Interviewer: The starting design is a 71-residue minibinder against an archaeal DUF371 domain-containing protein.

The target sequence is: MEYSFEATGHKNVLSKHKSTFEITTDDTLTLKGDCIIGLNSNVTLNDFPEELRQKIQSDDTKIELLLETPNASDRIIGYGSSELTLDHPSDMVCRKSTFTCSRTLMINADKAAIDLDNDLIKDLSNSTKLKVTIKVDD

The binder starts as: GRLRRLLDILREDPNAILENKEIAARLIKEFGFDKKSVLEGLDKLYIDDSVPQLVAKNWDRIIEAYERVMQ

In silico complex, binder last:
Amino acid sequence: MEYSFEATGHKNVLSKHKSTFEITTDDTLTLKGDCIIGLNSNVTLNDFPEELRQKIQSDDTKIELLLETPNASDRIIGYGSSELTLDHPSDMVCRKSTFTCSRTLMINADKAAIDLDNDLIKDLSNSTKLKVTIKVDD
Amino acid sequence: GRLRRLLDILREDPNAILENKEIAARLIKEFGFDKKSVLEGLDKLYIDDSVPQLVAKNWDRIIEAYERVMQ
């Protein structure tokens, strides 16, 4: 199954965080938030379709995340977990680690902010549109 | 409080939270006594995941250290 949503880059996107990257509904970003790559998301974790949420909330569910900007794309593989609550009101965090909290979308990701495609981050640092596509197998 | 100084200490040496009772007590005072609140508070500071994972793994020690400081 497949689900897509949109966010926007920001001039302060650095994408240097070693263990995570984040997409948020918030509209402000300082240089301290070096994991945040997308702002003004049009959805939260609670907005994901129920079938998708149930798959993400299962251990060992493989999750593919496709990030697209006008000039670049990147693909991240991570996993679901039965510990995920998917209930944070604004933030969606993908993690290389196994840490879970209300903000966590997936764990054991193969890329954090620092690992994302440089052309993608260049686009995002110019406040371009970001399309996010989530794919999980049935 | 001085969250920047706490962050600087934890970035330099994450294990300081286990070795220094006053740092453990300050963490709980800043974010509350609830494990989930402390972990989310640390995460919102955009610190490396190794820190909240260390806190999660050692929560009972951290709470015990806090209680000793408050006596």

How does it sit?

Designer: All structures and effects on binding here are computational predictions, not measurements. The binder uses its fourth and fifth helices and the loop between them. Its Leu39, Asp43, Pro52 and Gln53 gather around target Phe99. Binder Asp43 forms salt bridges with target Arg95 and Arg103, Asp49 with Arg95, and Lys44 with Asp91. The binder's loop hydrogen-bonds to target His17 and Ser19.

Interviewer: What does Glu40Asp + Asp43Glu + Lys44His do?

Designer: In the fourth helix, Glu40 hydrogen-bonds to target Ser102, while Asp43 and Lys44 make those salt bridges. This design is expected to be a much weaker binder, so the starting one remains our working design. No reliable pose emerges. Changing the reach or charge of three nearby side chains may upset the polar network.

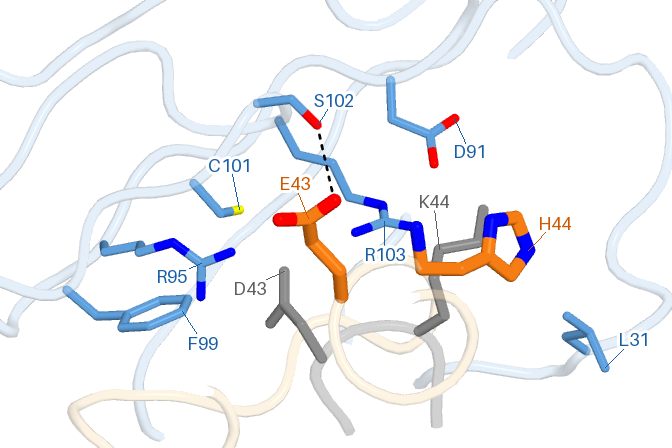
Asp43Glu and Lys44His near target Asp91, Arg95 and Arg103, with old side chains gray, new ones orange and target residues blue. These views use one predicted model apiece and draw its polar contacts as dashes; the text goes by what most predictions agree on, which may be fewer bonds.

Interviewer: And Ser37Thr + Asp48Glu?

Designer: Ser37, in the fourth helix, has no lasting target contact; Asp48, in the loop, hydrogen-bonds to target Ser19. The pair is expected to help and enters the working design. Glu48 lies against target His17 and Lys18, hydrogen-bonding to His17, Ser19 and the backbone of Lys18 and Ser19, though binder Ile47 loses its backbone bond to His17. Glutamate's extra reach is the likely benefit, since Thr37 still makes no steady contact.

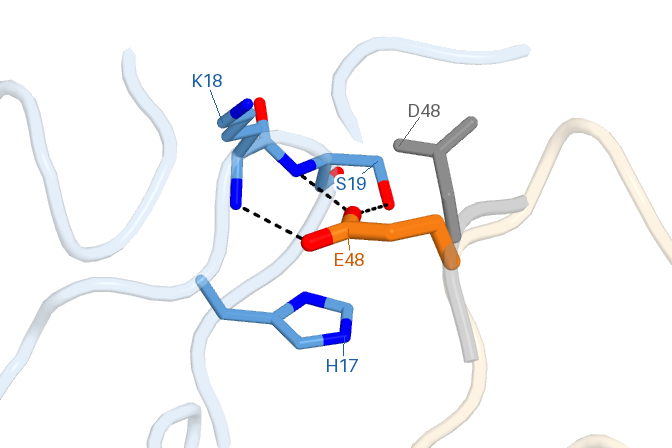
Asp48Glu beside target His17, Lys18 and Ser19.

Interviewer: What about Glu40Asp + Lys44Ser + Tyr46Phe?

Designer: Glu40 bonds to target Ser102, Lys44 pairs with Asp91, and the loop's Tyr46 rests on target Gly33, Cys35 and Ile36. These replacements are expected to hurt badly and are dropped. The binder's placement becomes uncertain. Shorter side chains at 40 and 44 may miss their partners, but the lost tyrosine hydroxyl cannot be judged separately.

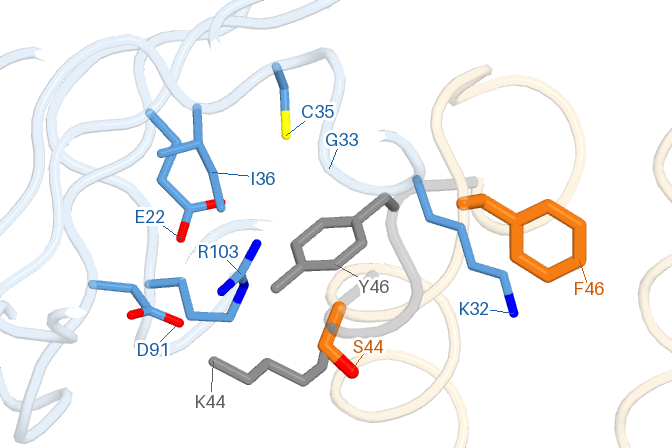
Tyr46Phe and Lys44Ser, overlaid on the earlier pose, near target Cys35, Ile36 and Asp91.

Interviewer: How does Lys44Gln + Asp49Asn + Pro52Val fare?

Designer: Lys44 pairs with target Asp91. In the fifth helix, Asp49 engages target Arg95, Ser19 and Ser97, and Pro52 touches Phe99. A far weaker binder is expected, so we keep the working design. There is no dependable pose, perhaps because neutral amides cannot preserve either salt bridge.

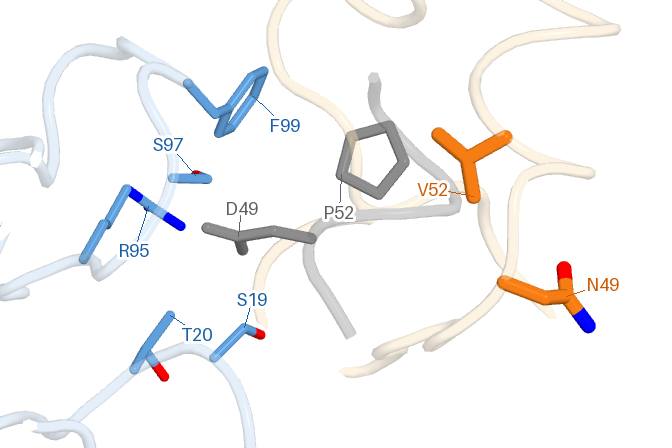
Asp49Asn and Pro52Val, overlaid on the earlier pose, near target Arg95, Ser97 and Phe99.

Interviewer: What happens with Ile23Val + Gln53Ile?

Designer: Ile23, in the third helix, has no regular target contact, and Gln53 leans on target Phe99. This is expected to be a stronger binder and becomes the working design. Ile53 meets the same ring, while Val23 stays uninvolved. A hydrocarbon side chain plausibly suits that aromatic surface better than an amide.

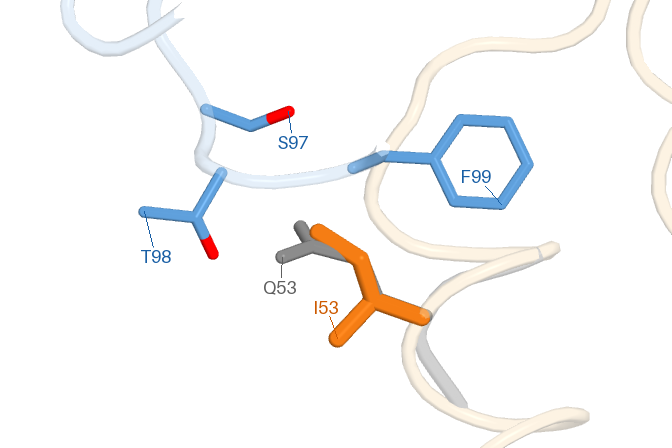
Gln53Ile beside target Ser97, Thr98 and Phe99.

Interviewer: And Tyr46Gly + Pro52Leu + Ala56Gln?

Designer: Tyr46 covers target Lys32, Gly33, Cys35 and Ile36, with a backbone bond to His17. Pro52 touches target Phe99; Ala56, further along the fifth helix, touches nothing consistently. Together the replacements are expected to help, and all carry forward. Gly46 keeps only the backbone bond, but Leu52 and Gln56 both contact Phe99. Binder Glu40 switches from target Ser102 to His88, Asp43 leaves Phe99, and Lys44 loses its salt bridge. Fuller coverage of Phe99 may outweigh those losses.

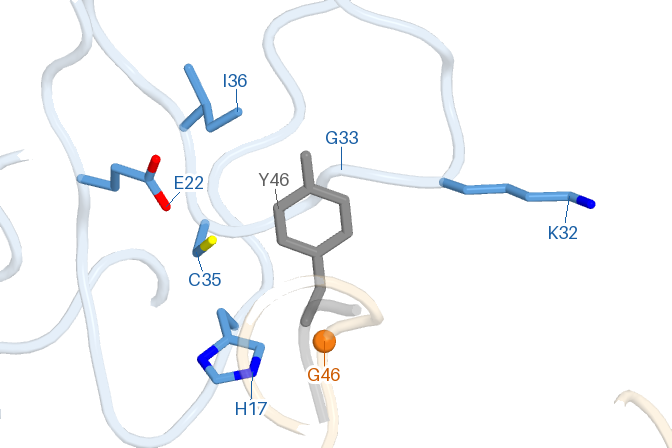
Tyr46Gly near target His17, Lys32, Gly33, Cys35 and Ile36.

Interviewer: What does Glu40Asp + Glu48Ser do?

Designer: Glu40 now contacts target His88 and Arg103, and Glu48 holds the target's His17 to Ser19 stretch. The design is expected to be a much weaker binder and is set aside. It has no convincing pose. Both side chains shrink, and serine probably cannot span glutamate's hydrogen bonds.

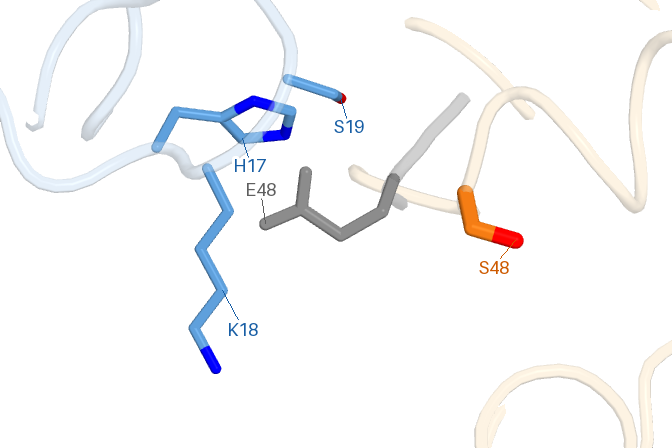
Glu48Ser beside target His17, Lys18 and Ser19.

Interviewer: How about Gly46Gln + Ile53Leu?

Designer: Gly46 offers only its backbone bond to target His17, and Ile53 sits on Phe99. Predicted binding is about level, so the working design stands. Gln46 adds contacts with target Gly33 and Cys35 and bonds to the backbone of Asp34 and Cys35; Leu53 stays on Phe99. Binder Lys44 regains its salt bridge while Glu40 loses its bond to target His88. The added contacts bring no evident net benefit.

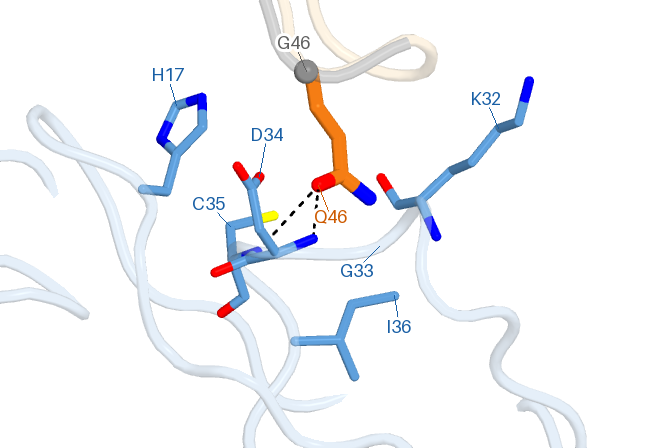
Gly46Gln near target His17, Gly33, Asp34 and Cys35.

Interviewer: What comes of Glu40Met + Gly41Ala + Ser50Glu?

Designer: Glu40 bonds to target His88 and lies against Arg103. Gly41 and Ser50, in the fourth and fifth helices, lack steady target contacts. A stronger binder is expected, and this becomes the working design. Met40 still rests on Arg103, and binder Lys44 pairs with target Asp91 again. Ala41 and Glu50 gain no partners. Methionine may suit arginine's aliphatic stem, and alanine may steady the helix, but their shares are unknown.

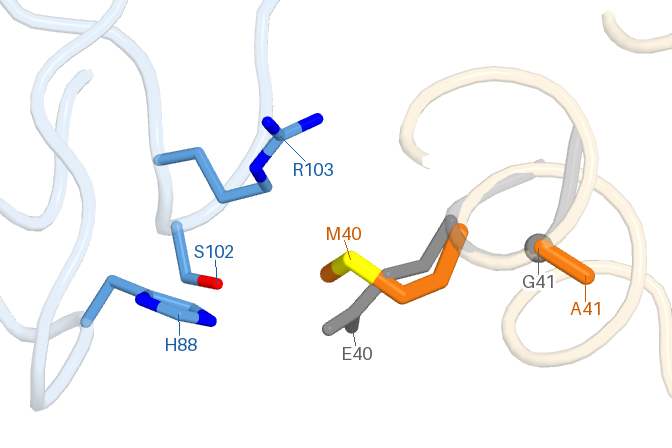
Glu40Met and Gly41Ala near target His88, Ser102 and Arg103.

Interviewer: And Asp43Arg + Asp49Glu + Ile53Thr?

Designer: Both aspartates pair with target Arg95, Asp43 also with Arg103, and Ile53 contacts Phe99. This set is expected to hurt severely and is not kept. No trustworthy pose results. An arginine facing two target arginines would probably be repelled, and the longer acid and more polar threonine could add to the cost.

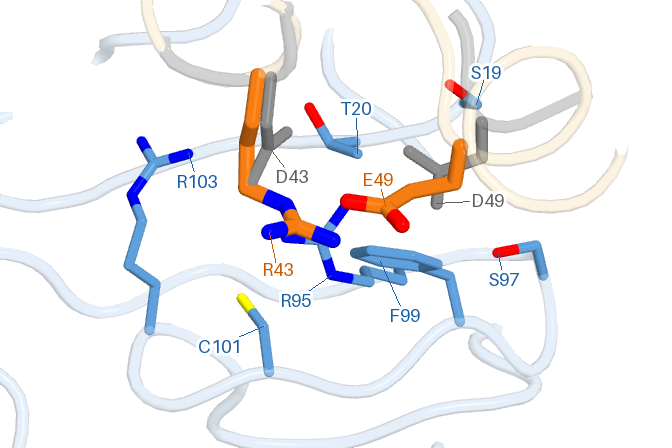
Asp49Glu and Asp43Arg, overlaid on the earlier pose, near target Ser19, Arg95 and Arg103.

Interviewer: What about Lys44Glu + Gly46Tyr?

Designer: Lys44 pairs with target Asp91 and lies against Arg103; Gly46 bonds to target His17. Little change in binding is expected, and the working design stays. Glu44 only grazes Arg103, Tyr46 recovers its old patch from target Lys32 to Ile36, and binder Met40 picks up target Cys101. Either gains offset losses or neither position matters much. The Lys44 salt bridge seems dispensable here.

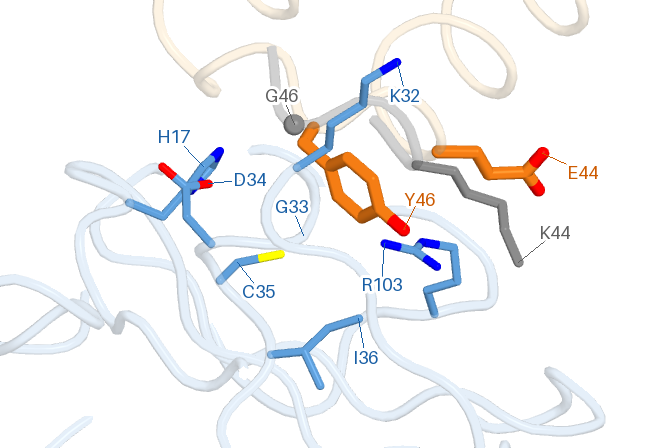
Gly46Tyr and Lys44Glu near target Lys32, Cys35, Ile36 and Arg103.

Interviewer: How does Lys44Met + Glu48Tyr + Leu52Phe do?

Designer: Lys44 contacts target Asp91 and Arg103, Glu48 grips His17 through Ser19, and Leu52 rests on Phe99. It is expected to be a far weaker binder, so we leave it. The pose is unresolved. Tyrosine probably cannot reproduce glutamate's bonding, and phenylalanine may fit poorly at 52.

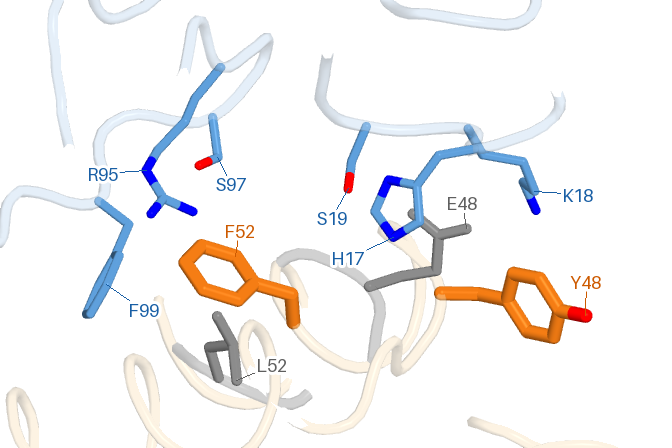
Glu48Tyr and Leu52Phe near target His17, Lys18, Ser19 and Phe99.

Interviewer: And Leu39Ile + Met40Phe?

Designer: In the fourth helix, Leu39 touches target Phe99 and Met40 touches Arg103. The pair is expected to hurt and is discarded. Ile39 and Phe40 keep the same partners, so contacts don't explain the decline. Branching near the backbone or a rigid ring might fit less comfortably.

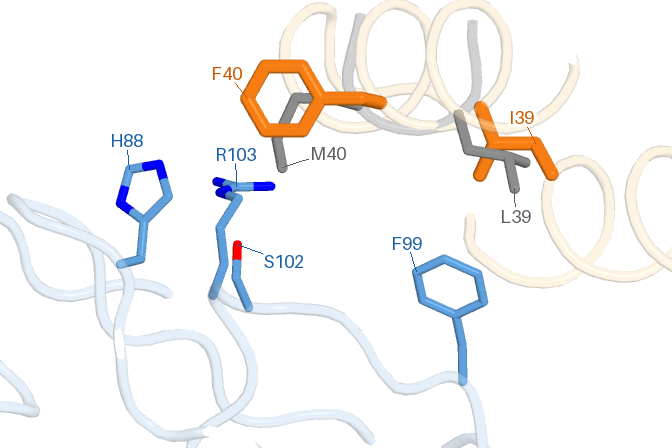
Met40Phe and Leu39Ile near target Phe99 and Arg103.

Interviewer: What does Arg4Lys + Leu52Phe do?

Designer: Arg4, in the first helix, is near target Lys32, another positive charge; Leu52 is on target Phe99. We expect a much weaker binder and retain the working design. Lys4 has no steady contact, and Phe52 still meets Phe99. However, binder Ile53 loses Phe99, and Met40 and Lys44 come off target Arg103, although Asp43 gains a backbone bond to it. The larger ring may be displacing its neighbors.

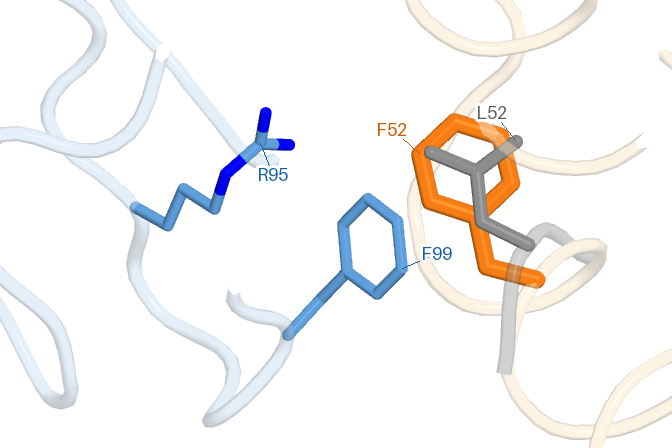
Leu52Phe beside target Arg95 and Phe99.

Interviewer: How about Leu39Tyr + Asp43Gln + Asp49Ser?

Designer: Leu39 borders target Phe99, and the aspartates pair with the target's arginines. These replacements are expected to hurt greatly and go no further. The binder finds no clear placement. Removing both negative charges opposite target Arg95 is a likely cause, though tyrosine's bulk could contribute.

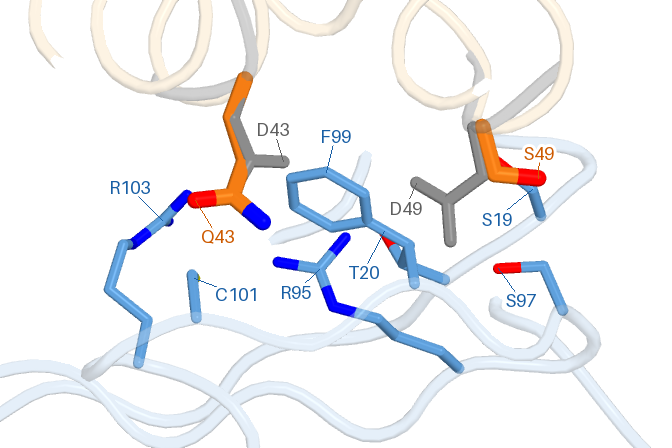
Asp49Ser and Asp43Gln, overlaid on the earlier pose, near target Arg95, Ser97 and Arg103.

Interviewer: And Gly46Ala + Leu52Phe?

Designer: Gly46 has its backbone bond to target His17, and Leu52 contacts Phe99. A far weaker binder is expected, leaving the working design unchanged. No credible pose appears. Since position 46 accommodates glutamine and tyrosine in other designs, Phe52 is the likelier cause, though it never appears alone.

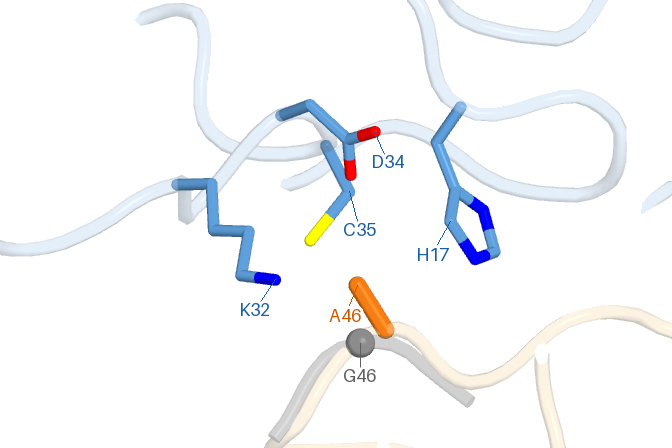
Gly46Ala near target His17, Lys32, Asp34 and Cys35.

Interviewer: What happens with Met40Glu + Asp43Trp + Ile47Tyr?

Designer: Met40 rests on target Arg103, Asp43 bridges Arg95 and Arg103, and the loop's Ile47 brushes target His17. The combination is expected to hurt heavily and is not adopted. Glu40 forms a salt bridge with Arg103 and Trp43 lies against it, while Tyr47 has no stable partner. Binder Gln56 gains a bond to target Thr100's backbone, but Lys44 loses both partners. The new contacts apparently cannot replace aspartate's double salt bridge.

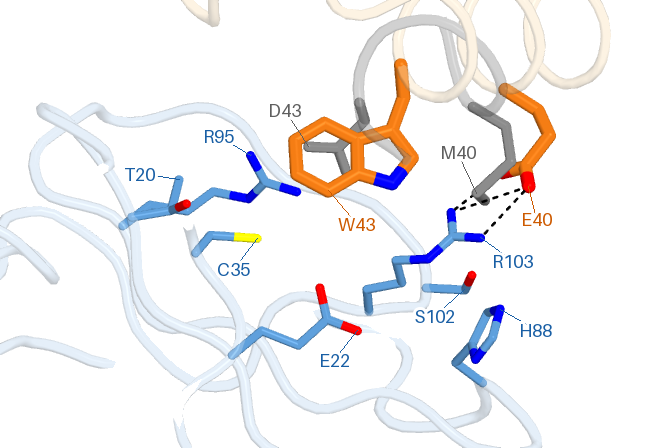
Asp43Trp and Met40Glu near target His88, Arg95 and Arg103.

Interviewer: Which design is best overall?

Designer: The one carrying Ile23Val + Ser37Thr + Glu40Met + Gly41Ala + Tyr46Gly + Asp48Glu + Ser50Glu + Pro52Leu + Gln53Ile + Ala56Gln. It is expected to be a much stronger binder than the start, with a confidently predicted interface.

Its sequence is: GRLRRLLDILREDPNAILENKEVAARLIKEFGFDKKTVLMALDKLGIEDEVLILVQKNWDRIIEAYERVMQ

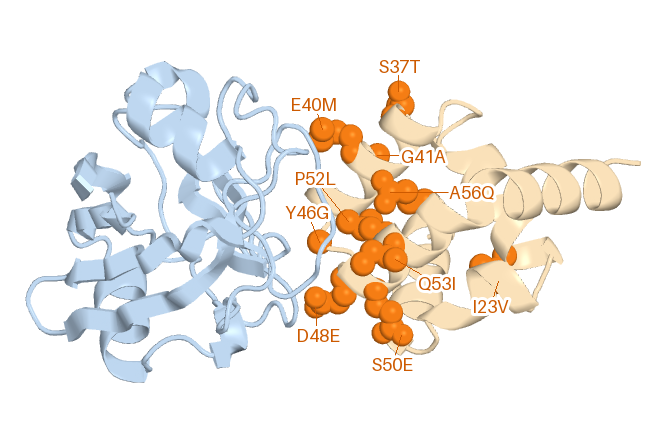
The whole final complex, target pale blue and binder pale orange, with side chains that differ from the start as orange spheres.

Interviewer: So what does this target want from a binder?

Designer: The predictions favor three anchors, inferred from replacements made in combination. First, binder Asp43 and Asp49 supply short acidic side chains for target Arg95 and Arg103, with Met40 resting on Arg103. Second, binder Glu48 has the reach to hydrogen-bond along target His17 to Ser19. Third, binder Leu39, Leu52 and Ile53 surround target Phe99 with aliphatic side chains, joined by Gln56.

Binder positions 44 and 46 look more forgiving, although the backbone bond from 46 to target His17 persists. The predictions argue against replacing either anchoring aspartate, putting serine or tyrosine at 48, shortening 40 to aspartate, or placing phenylalanine at 52.